Q: The target is a carrier domain-containing protein from Streptomycetaceae: MSAITIDATAEAKVRDILANSLDLDGEELTRTGLFVDEYGADSLCAIEMLSALEVAFGVTIEQDELENMVHFEAVLEVLSRAESR

The starting nanobody, numbered sequentially along the chain, is: QVQLQESGGGLVQPGGSLRLSCAASGFTSYVYFMSWVRQAPEKGLEWVSTISSGGRRTYYKDSVKGRFTVSRDNAKNTLYLQMNSLKPEDAAQYYCARGGVWDPVFDAEGLGLRGQGTQVTVSS

This is the structural model for those sequences.
């Protein structure tokens, strides 16, 4: 039952990963802006986010969590409950 | 439990207008693409319109573009279809369908969530 801690450093790292996956060029990632509506994200983008987060944090994120990863704050919540590898 | 309930159908003359509603309950509707589909007697389901989770992106079948407007009120978990300039070809049972979180495509599961539908009849 090992979970990662989401501190300011981890949050900044997540923000960078998400901004890169969403191809945000100088745009600010809001905490609750829906990725689909705000940035036109699709399922490929979602899979890329999940994979990048798993690699960066050494965690396993179940694929059924993709439904929960709809904005920045929700991604942080998913990550906070993900199991270390 | 997940439920979708359509309402607002009725009988109108050609050129008339109707506003359909779809009330969602039992799930977080604001994260899903939502669609309107319709079925005329003895025909298959036909896609009509789709709206993105936050309502910023809308899509229409060519034959209804400019006449129909899809919208949503996420605070009320309600989807709408404003239908103007109705034609006899628009007569059908109308349903709302839940799409995916990440794409607008609905499948058998999403279609299985639709309600009883609401009848639109267009006659002179």

A: All structures and outcomes here are predictions, and none comes from a measurement.

Q: The first trial is V31M, in the binder's CDR1. V31 rests against target V70. What happens?

A: Predicted affinity is about unchanged, so the starting design remains the current lead. The variant has no reliable pose, though methionine may simply be an acceptable hydrophobic substitute.

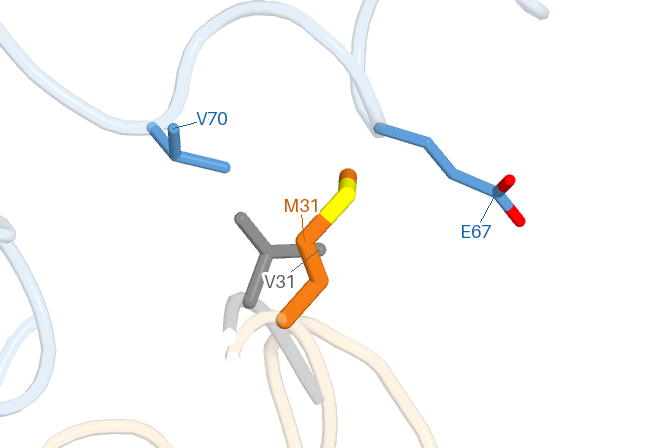
V31M near target E67 and V70, with the old side chain gray, the new one orange and target residues blue. In every panel, a dashed line is a polar contact in that particular model; the text counts only contacts that most of the models share.

Q: In CDR2, S53 hydrogen-bonds to target D37 through both backbone and side chain. What does S53E do?

A: It is expected to hurt. The binding geometry is uncertain, but glutamate would plausibly put a negative charge beside the acidic D37.

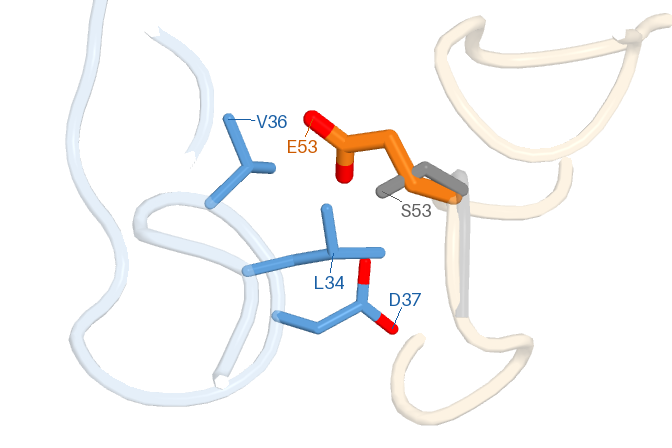
S53E laid onto the earlier design's pose, with target L34, V36 and D37.

Q: The backbone of binder G55 also bonds to target D37. How about G55P?

A: Predicted affinity falls. No dependable pose emerges, but proline restricts the backbone and lacks an amide hydrogen, which may suit this part of the loop poorly.

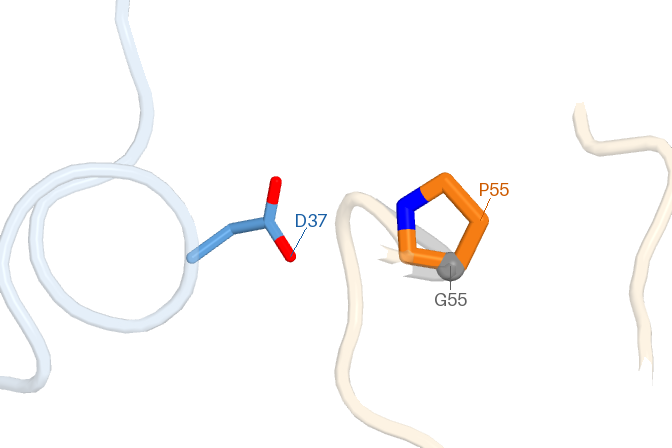
G55P beside target D37.

Q: R57I replaces an arginine that hydrogen-bonds to the backbone of target V36. How does it fare?

A: This variant is expected to be a weaker binder. Its placement is unclear, though an isoleucine side chain cannot make that bond, which is a likely cost.

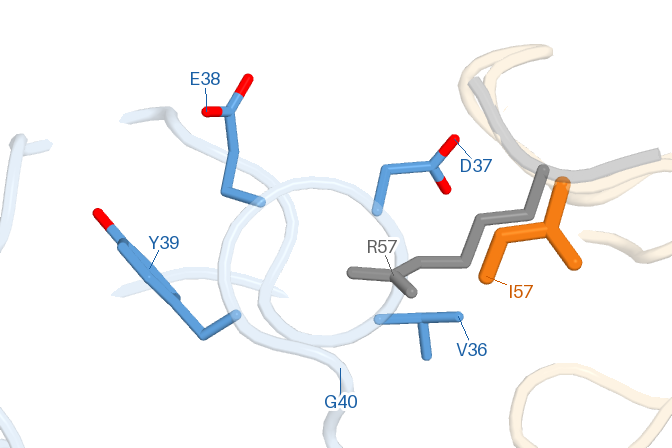
R57I with target residues V36 through G40.

Q: S53R returns to the serine that bonds to target D37. What is the result?

A: It is expected to hurt, and its pose is unresolved. A charge opposite to that of D37 is apparently not enough; like glutamate, arginine may be too long for this spot.

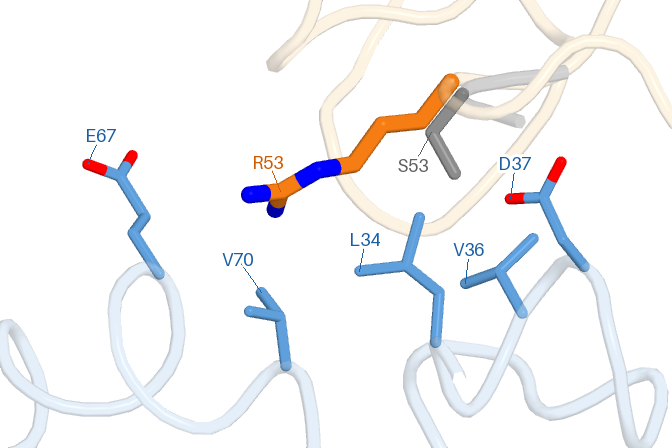
S53R with target L34, V36, D37, E67 and V70.

Q: And S53P, at that same partner of target D37?

A: Predicted affinity rises, and this becomes the current lead. P53 gives up the bonds to D37 and lies against target V36. A compact nonpolar ring may fit where longer, charged side chains do not, and it may also steady the loop.

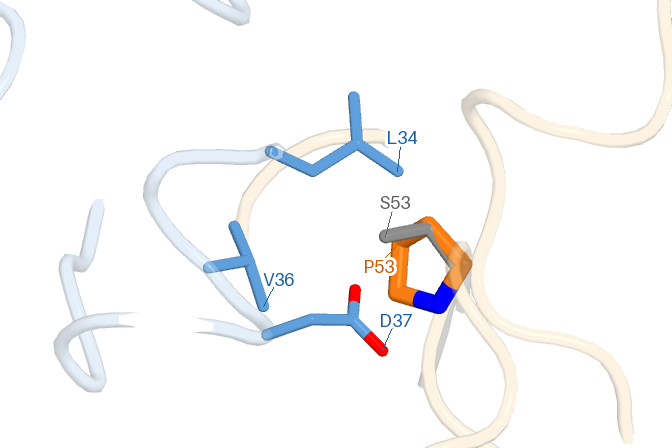
S53P with target L34, V36 and D37.

Q: G100, in CDR3, has no consistent contact with the target. What does G100S do?

A: Predicted affinity stays about level, and the mutation is not kept. S100 makes no lasting contact either, which may be why it matters little.

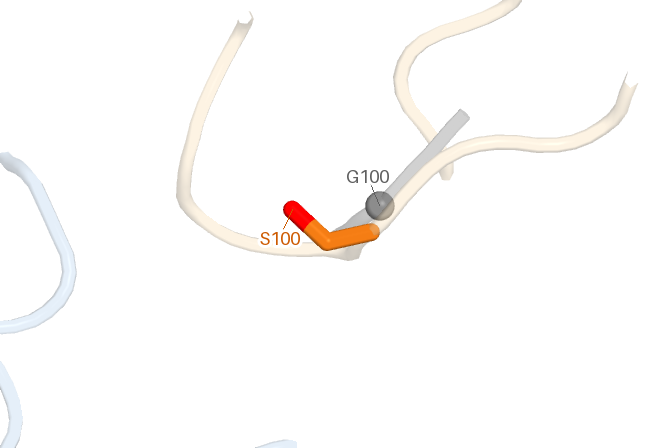
G100S, with no target residue close enough to draw.

Q: The next trial pairs R56S with G100S. Binder R56 touches target D37 and E38, with a backbone hydrogen bond to D37 and a salt bridge to E38, while G100 has no regular partner. What follows?

A: The pair is expected to help, and both mutations enter the current lead. S56 loses the salt bridge but keeps the backbone bond and packing with D37, and its hydroxyl now bonds there too. S100 still has no regular partner, while binder D103 gains a bond to the backbone of target S43. Since G100S alone changes little, the fit of S56 to D37 is the likelier cause, although the mutations could act together.

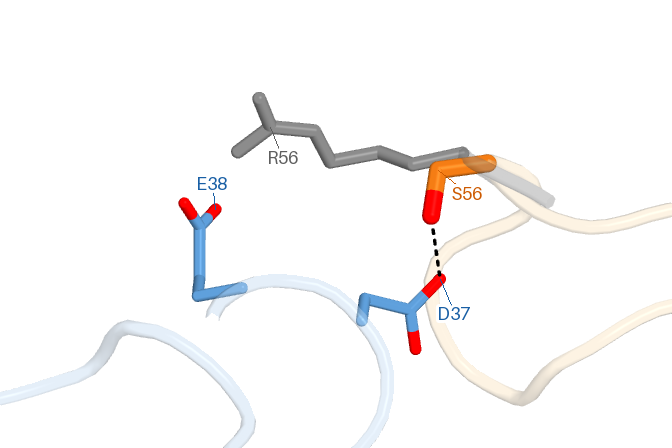
R56S beside target D37 and E38.

Q: Binder V101 sits against target E67. What about V101L?

A: Predicted affinity falls sharply. L101 still meets E67, so the contacts do not explain the loss.

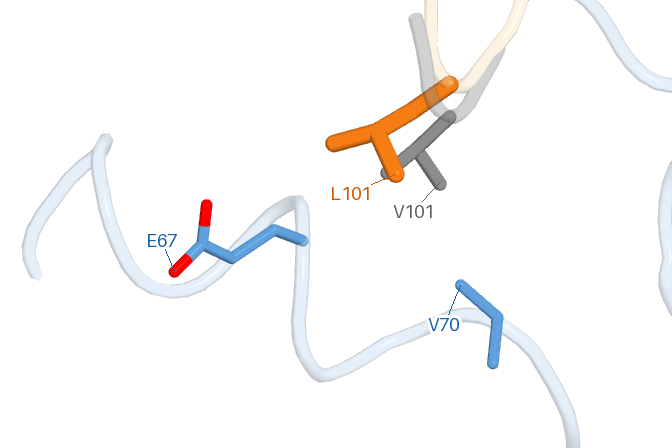
V101L with target E67 and V70.

Q: F33I changes a CDR1 residue that leans on target V36. How does that go?

A: It is expected to be a much weaker binder. There is no trustworthy pose, but branched isoleucine may fail to cover V36 as the broad aromatic ring does.

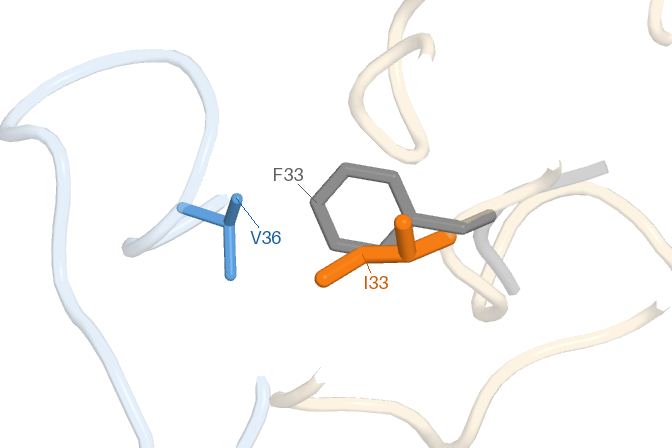
F33I beside target V36.

Q: Binder S52 hydrogen-bonds to target D37. What does S52H do?

A: It is expected to hurt badly. The geometry is uncertain, but a histidine ring may crowd the loop around D37, where a small hydroxyl fits.

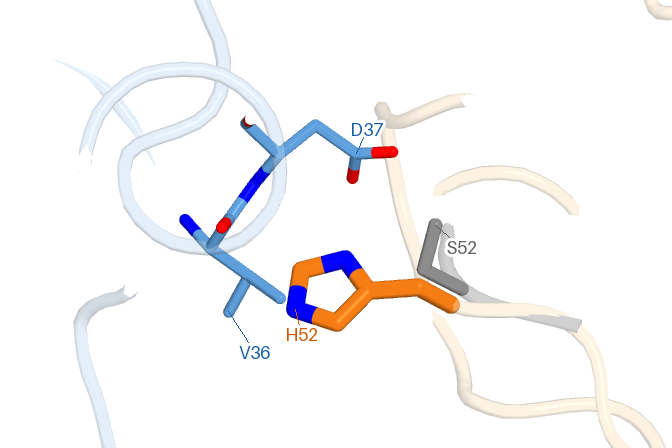
S52H laid onto the earlier design's pose, with target V36 and D37.

Q: In the current lead, V31 only grazes target V70. What comes of V31S?

A: Predicted affinity falls. S31 brushes target E67 and V70, and binder W102 loses its packing against V70. Binder D103 loses its bond to the backbone of target S43 and sits near the like-charged target D42. Given that methionine is tolerated in the starting design, a nonpolar residue here may help position CDR3.

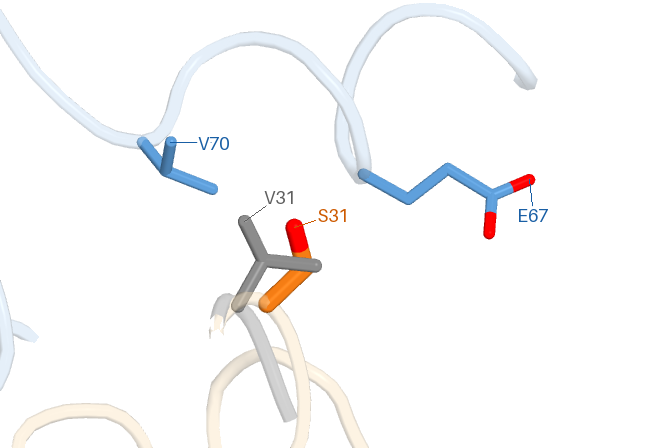
V31S with target E67 and V70.

Q: V101Y is another mutation of the valine touching target E67. How does it compare with the current lead?

A: It is expected to be a weaker binder. Y101 hydrogen-bonds to the backbones of target F35, V36 and V70, packs against V36 and V70, and bonds to E67 through its own backbone. However, binder W102 loses contact with V70. The added bonds may not repay the disturbance, and both replacements suggest that compact valine fits better.

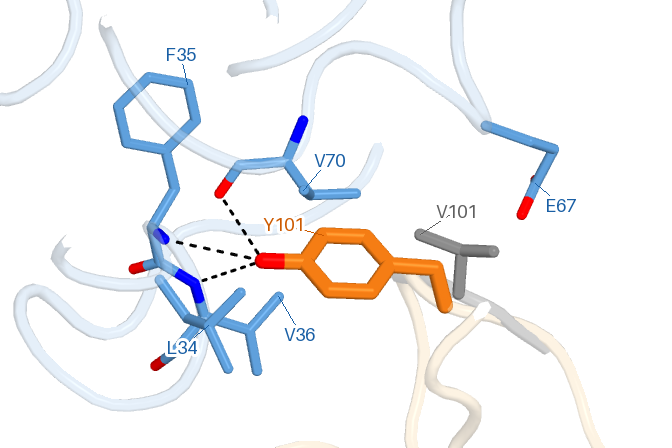
V101Y with target L34, F35, V36, E67 and V70.

Q: What about G55R, at the glycine whose backbone bonds to target D37?

A: It is expected to help, and it joins the current lead. R55 only skims D37, and binder S52 and G54 lose their bonds to it, while binder V101 gains contact with target V70. These contacts do not clearly explain the gain. Arginine may offer general attraction to this acidic patch without constraining the backbone as proline does.

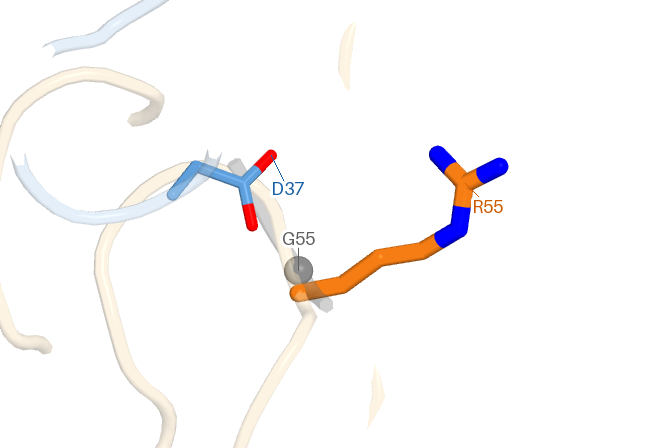
G55R beside target D37.

Q: W102R and D103P come together. Binder W102 nestles among target F35, V36, A41, D42, S43, A46, M49 and M69 and bonds to the backbone of L66. Binder D103 bonds to target S43. What happens?

A: Predicted affinity falls steeply, and no convincing pose is found. Swapping a large aromatic group for a charge in a mostly nonpolar pocket is probably costly, but proline could also distort the loop. This trial cannot separate the two effects.

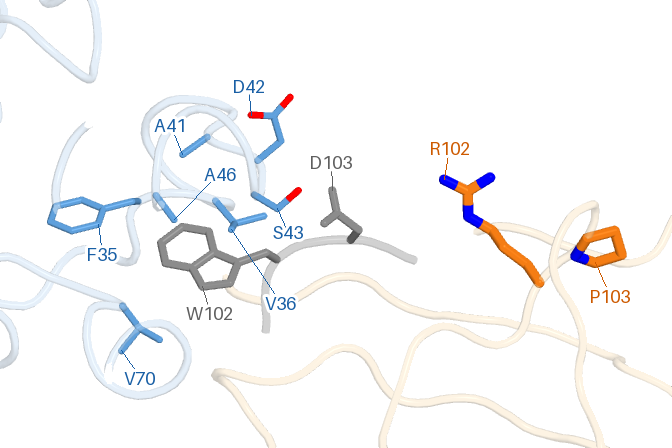
W102R and D103P laid onto the earlier design's pose, with target F35, V36, A41, D42, S43, A46 and V70.

Q: Binder G54 now has only glancing contact with target L34 and D37. How does G54W fare?

A: It is expected to hurt greatly. Without a reliable pose the cause is uncertain, but the turn may need glycine's flexibility or lack room for tryptophan.

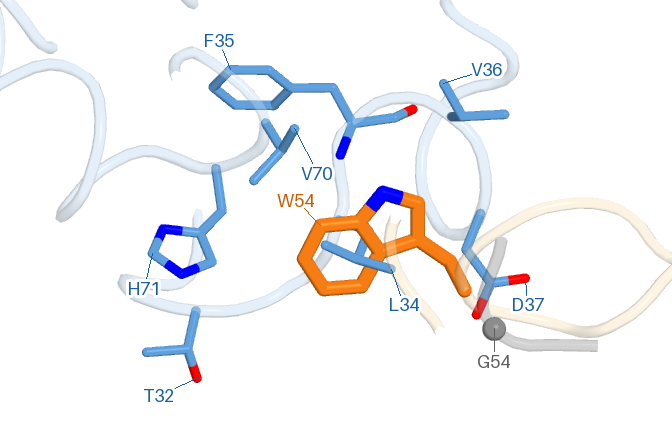
G54W laid onto the earlier design's pose, with target residues including L34, V36 and D37.

Q: P53S restores serine where the proline rests on target V36. What is the effect?

A: Predicted affinity falls, so proline stays. S53 makes only faint contact with target L34, V36 and D37, without its original hydrogen bonds. The preference for proline appears to hold in the altered loop.

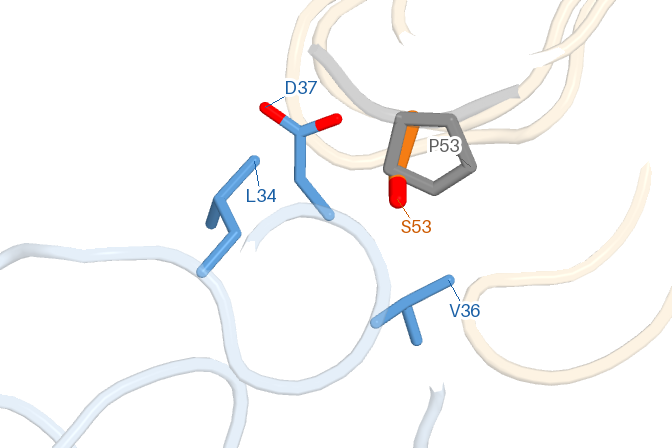
P53S with target L34, V36 and D37.

Q: S29, in CDR1, has no persistent target contact. What does S29F do?

A: The variant is expected to be a stronger binder and becomes the current lead. F29 has no persistent contact either. Binder S52 and the backbones of G54 and R55 now bond to target D37, while binder P53 and V101 lose their packing against target V36 and V70, respectively. The effect may be indirect, through the way the loops settle.

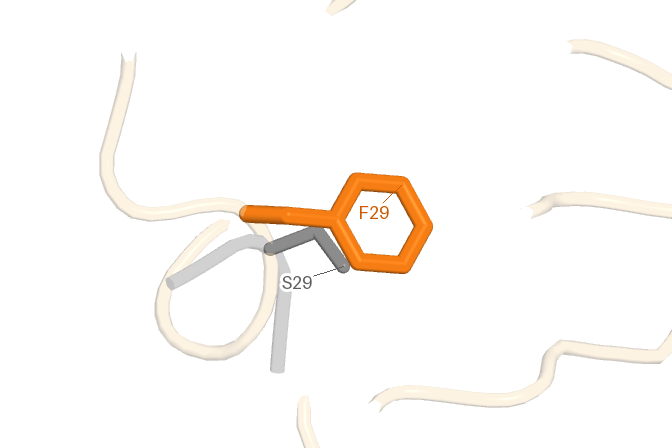
S29F, with no target residue close enough to draw.

Q: Which design is best overall?

A: It is this last lead, carrying S29F, S53P, G55R, R56S and G100S. It is expected to be a much stronger binder than the start, and its interface is modelled with confidence.

Its sequence is: QVQLQESGGGLVQPGGSLRLSCAASGFTFYVYFMSWVRQAPEKGLEWVSTISPGRSRTYYKDSVKGRFTVSRDNAKNTLYLQMNSLKPEDAAQYYCARGSVWDPVFDAEGLGLRGQGTQVTVSS

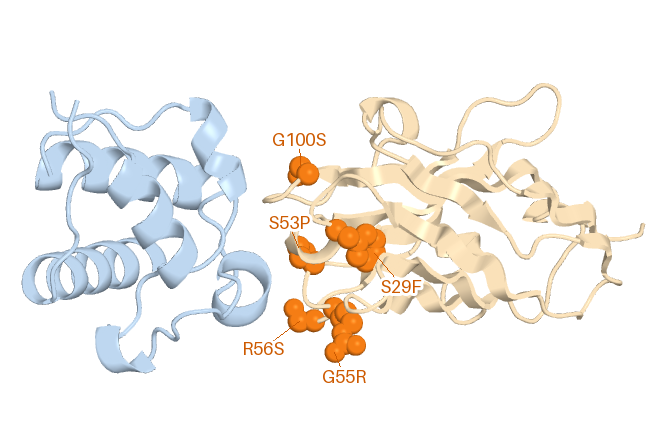
The whole final complex, with the target pale blue, the binder pale orange and side chains that differ from the start as orange spheres.

Q: What does this target want from a binder?

A: The predictions favor two anchors. One is binder W102, a large aromatic residue in the mostly nonpolar pocket that includes target F35, V36, A46, M49 and M69. The other is CDR2 gathered around target D37, offering small hydroxyls at S52 and S56 and backbone bonds from positions 54 to 56, with R57 bonding to the backbone of target V36.

Around these, binder Y30, V31, F33 and V101 cover target L34, V70, V36 and E67, respectively, and binder D103 bonds to target S43. The predictions favor a nonpolar residue at 31, an aromatic ring at 33 and valine at 101. They also favor F29, P53 and R55, although side-chain contacts in the final model do not explain why.

They argue against bulk at binder positions 52 and 54, long charged side chains at 53, proline at 55, isoleucine at 57, larger residues at 101, and the pairing of W102R with D103P. Extra hydrogen bonds alone do not ensure higher predicted affinity, so each mutation is best judged along with its effect on neighboring contacts.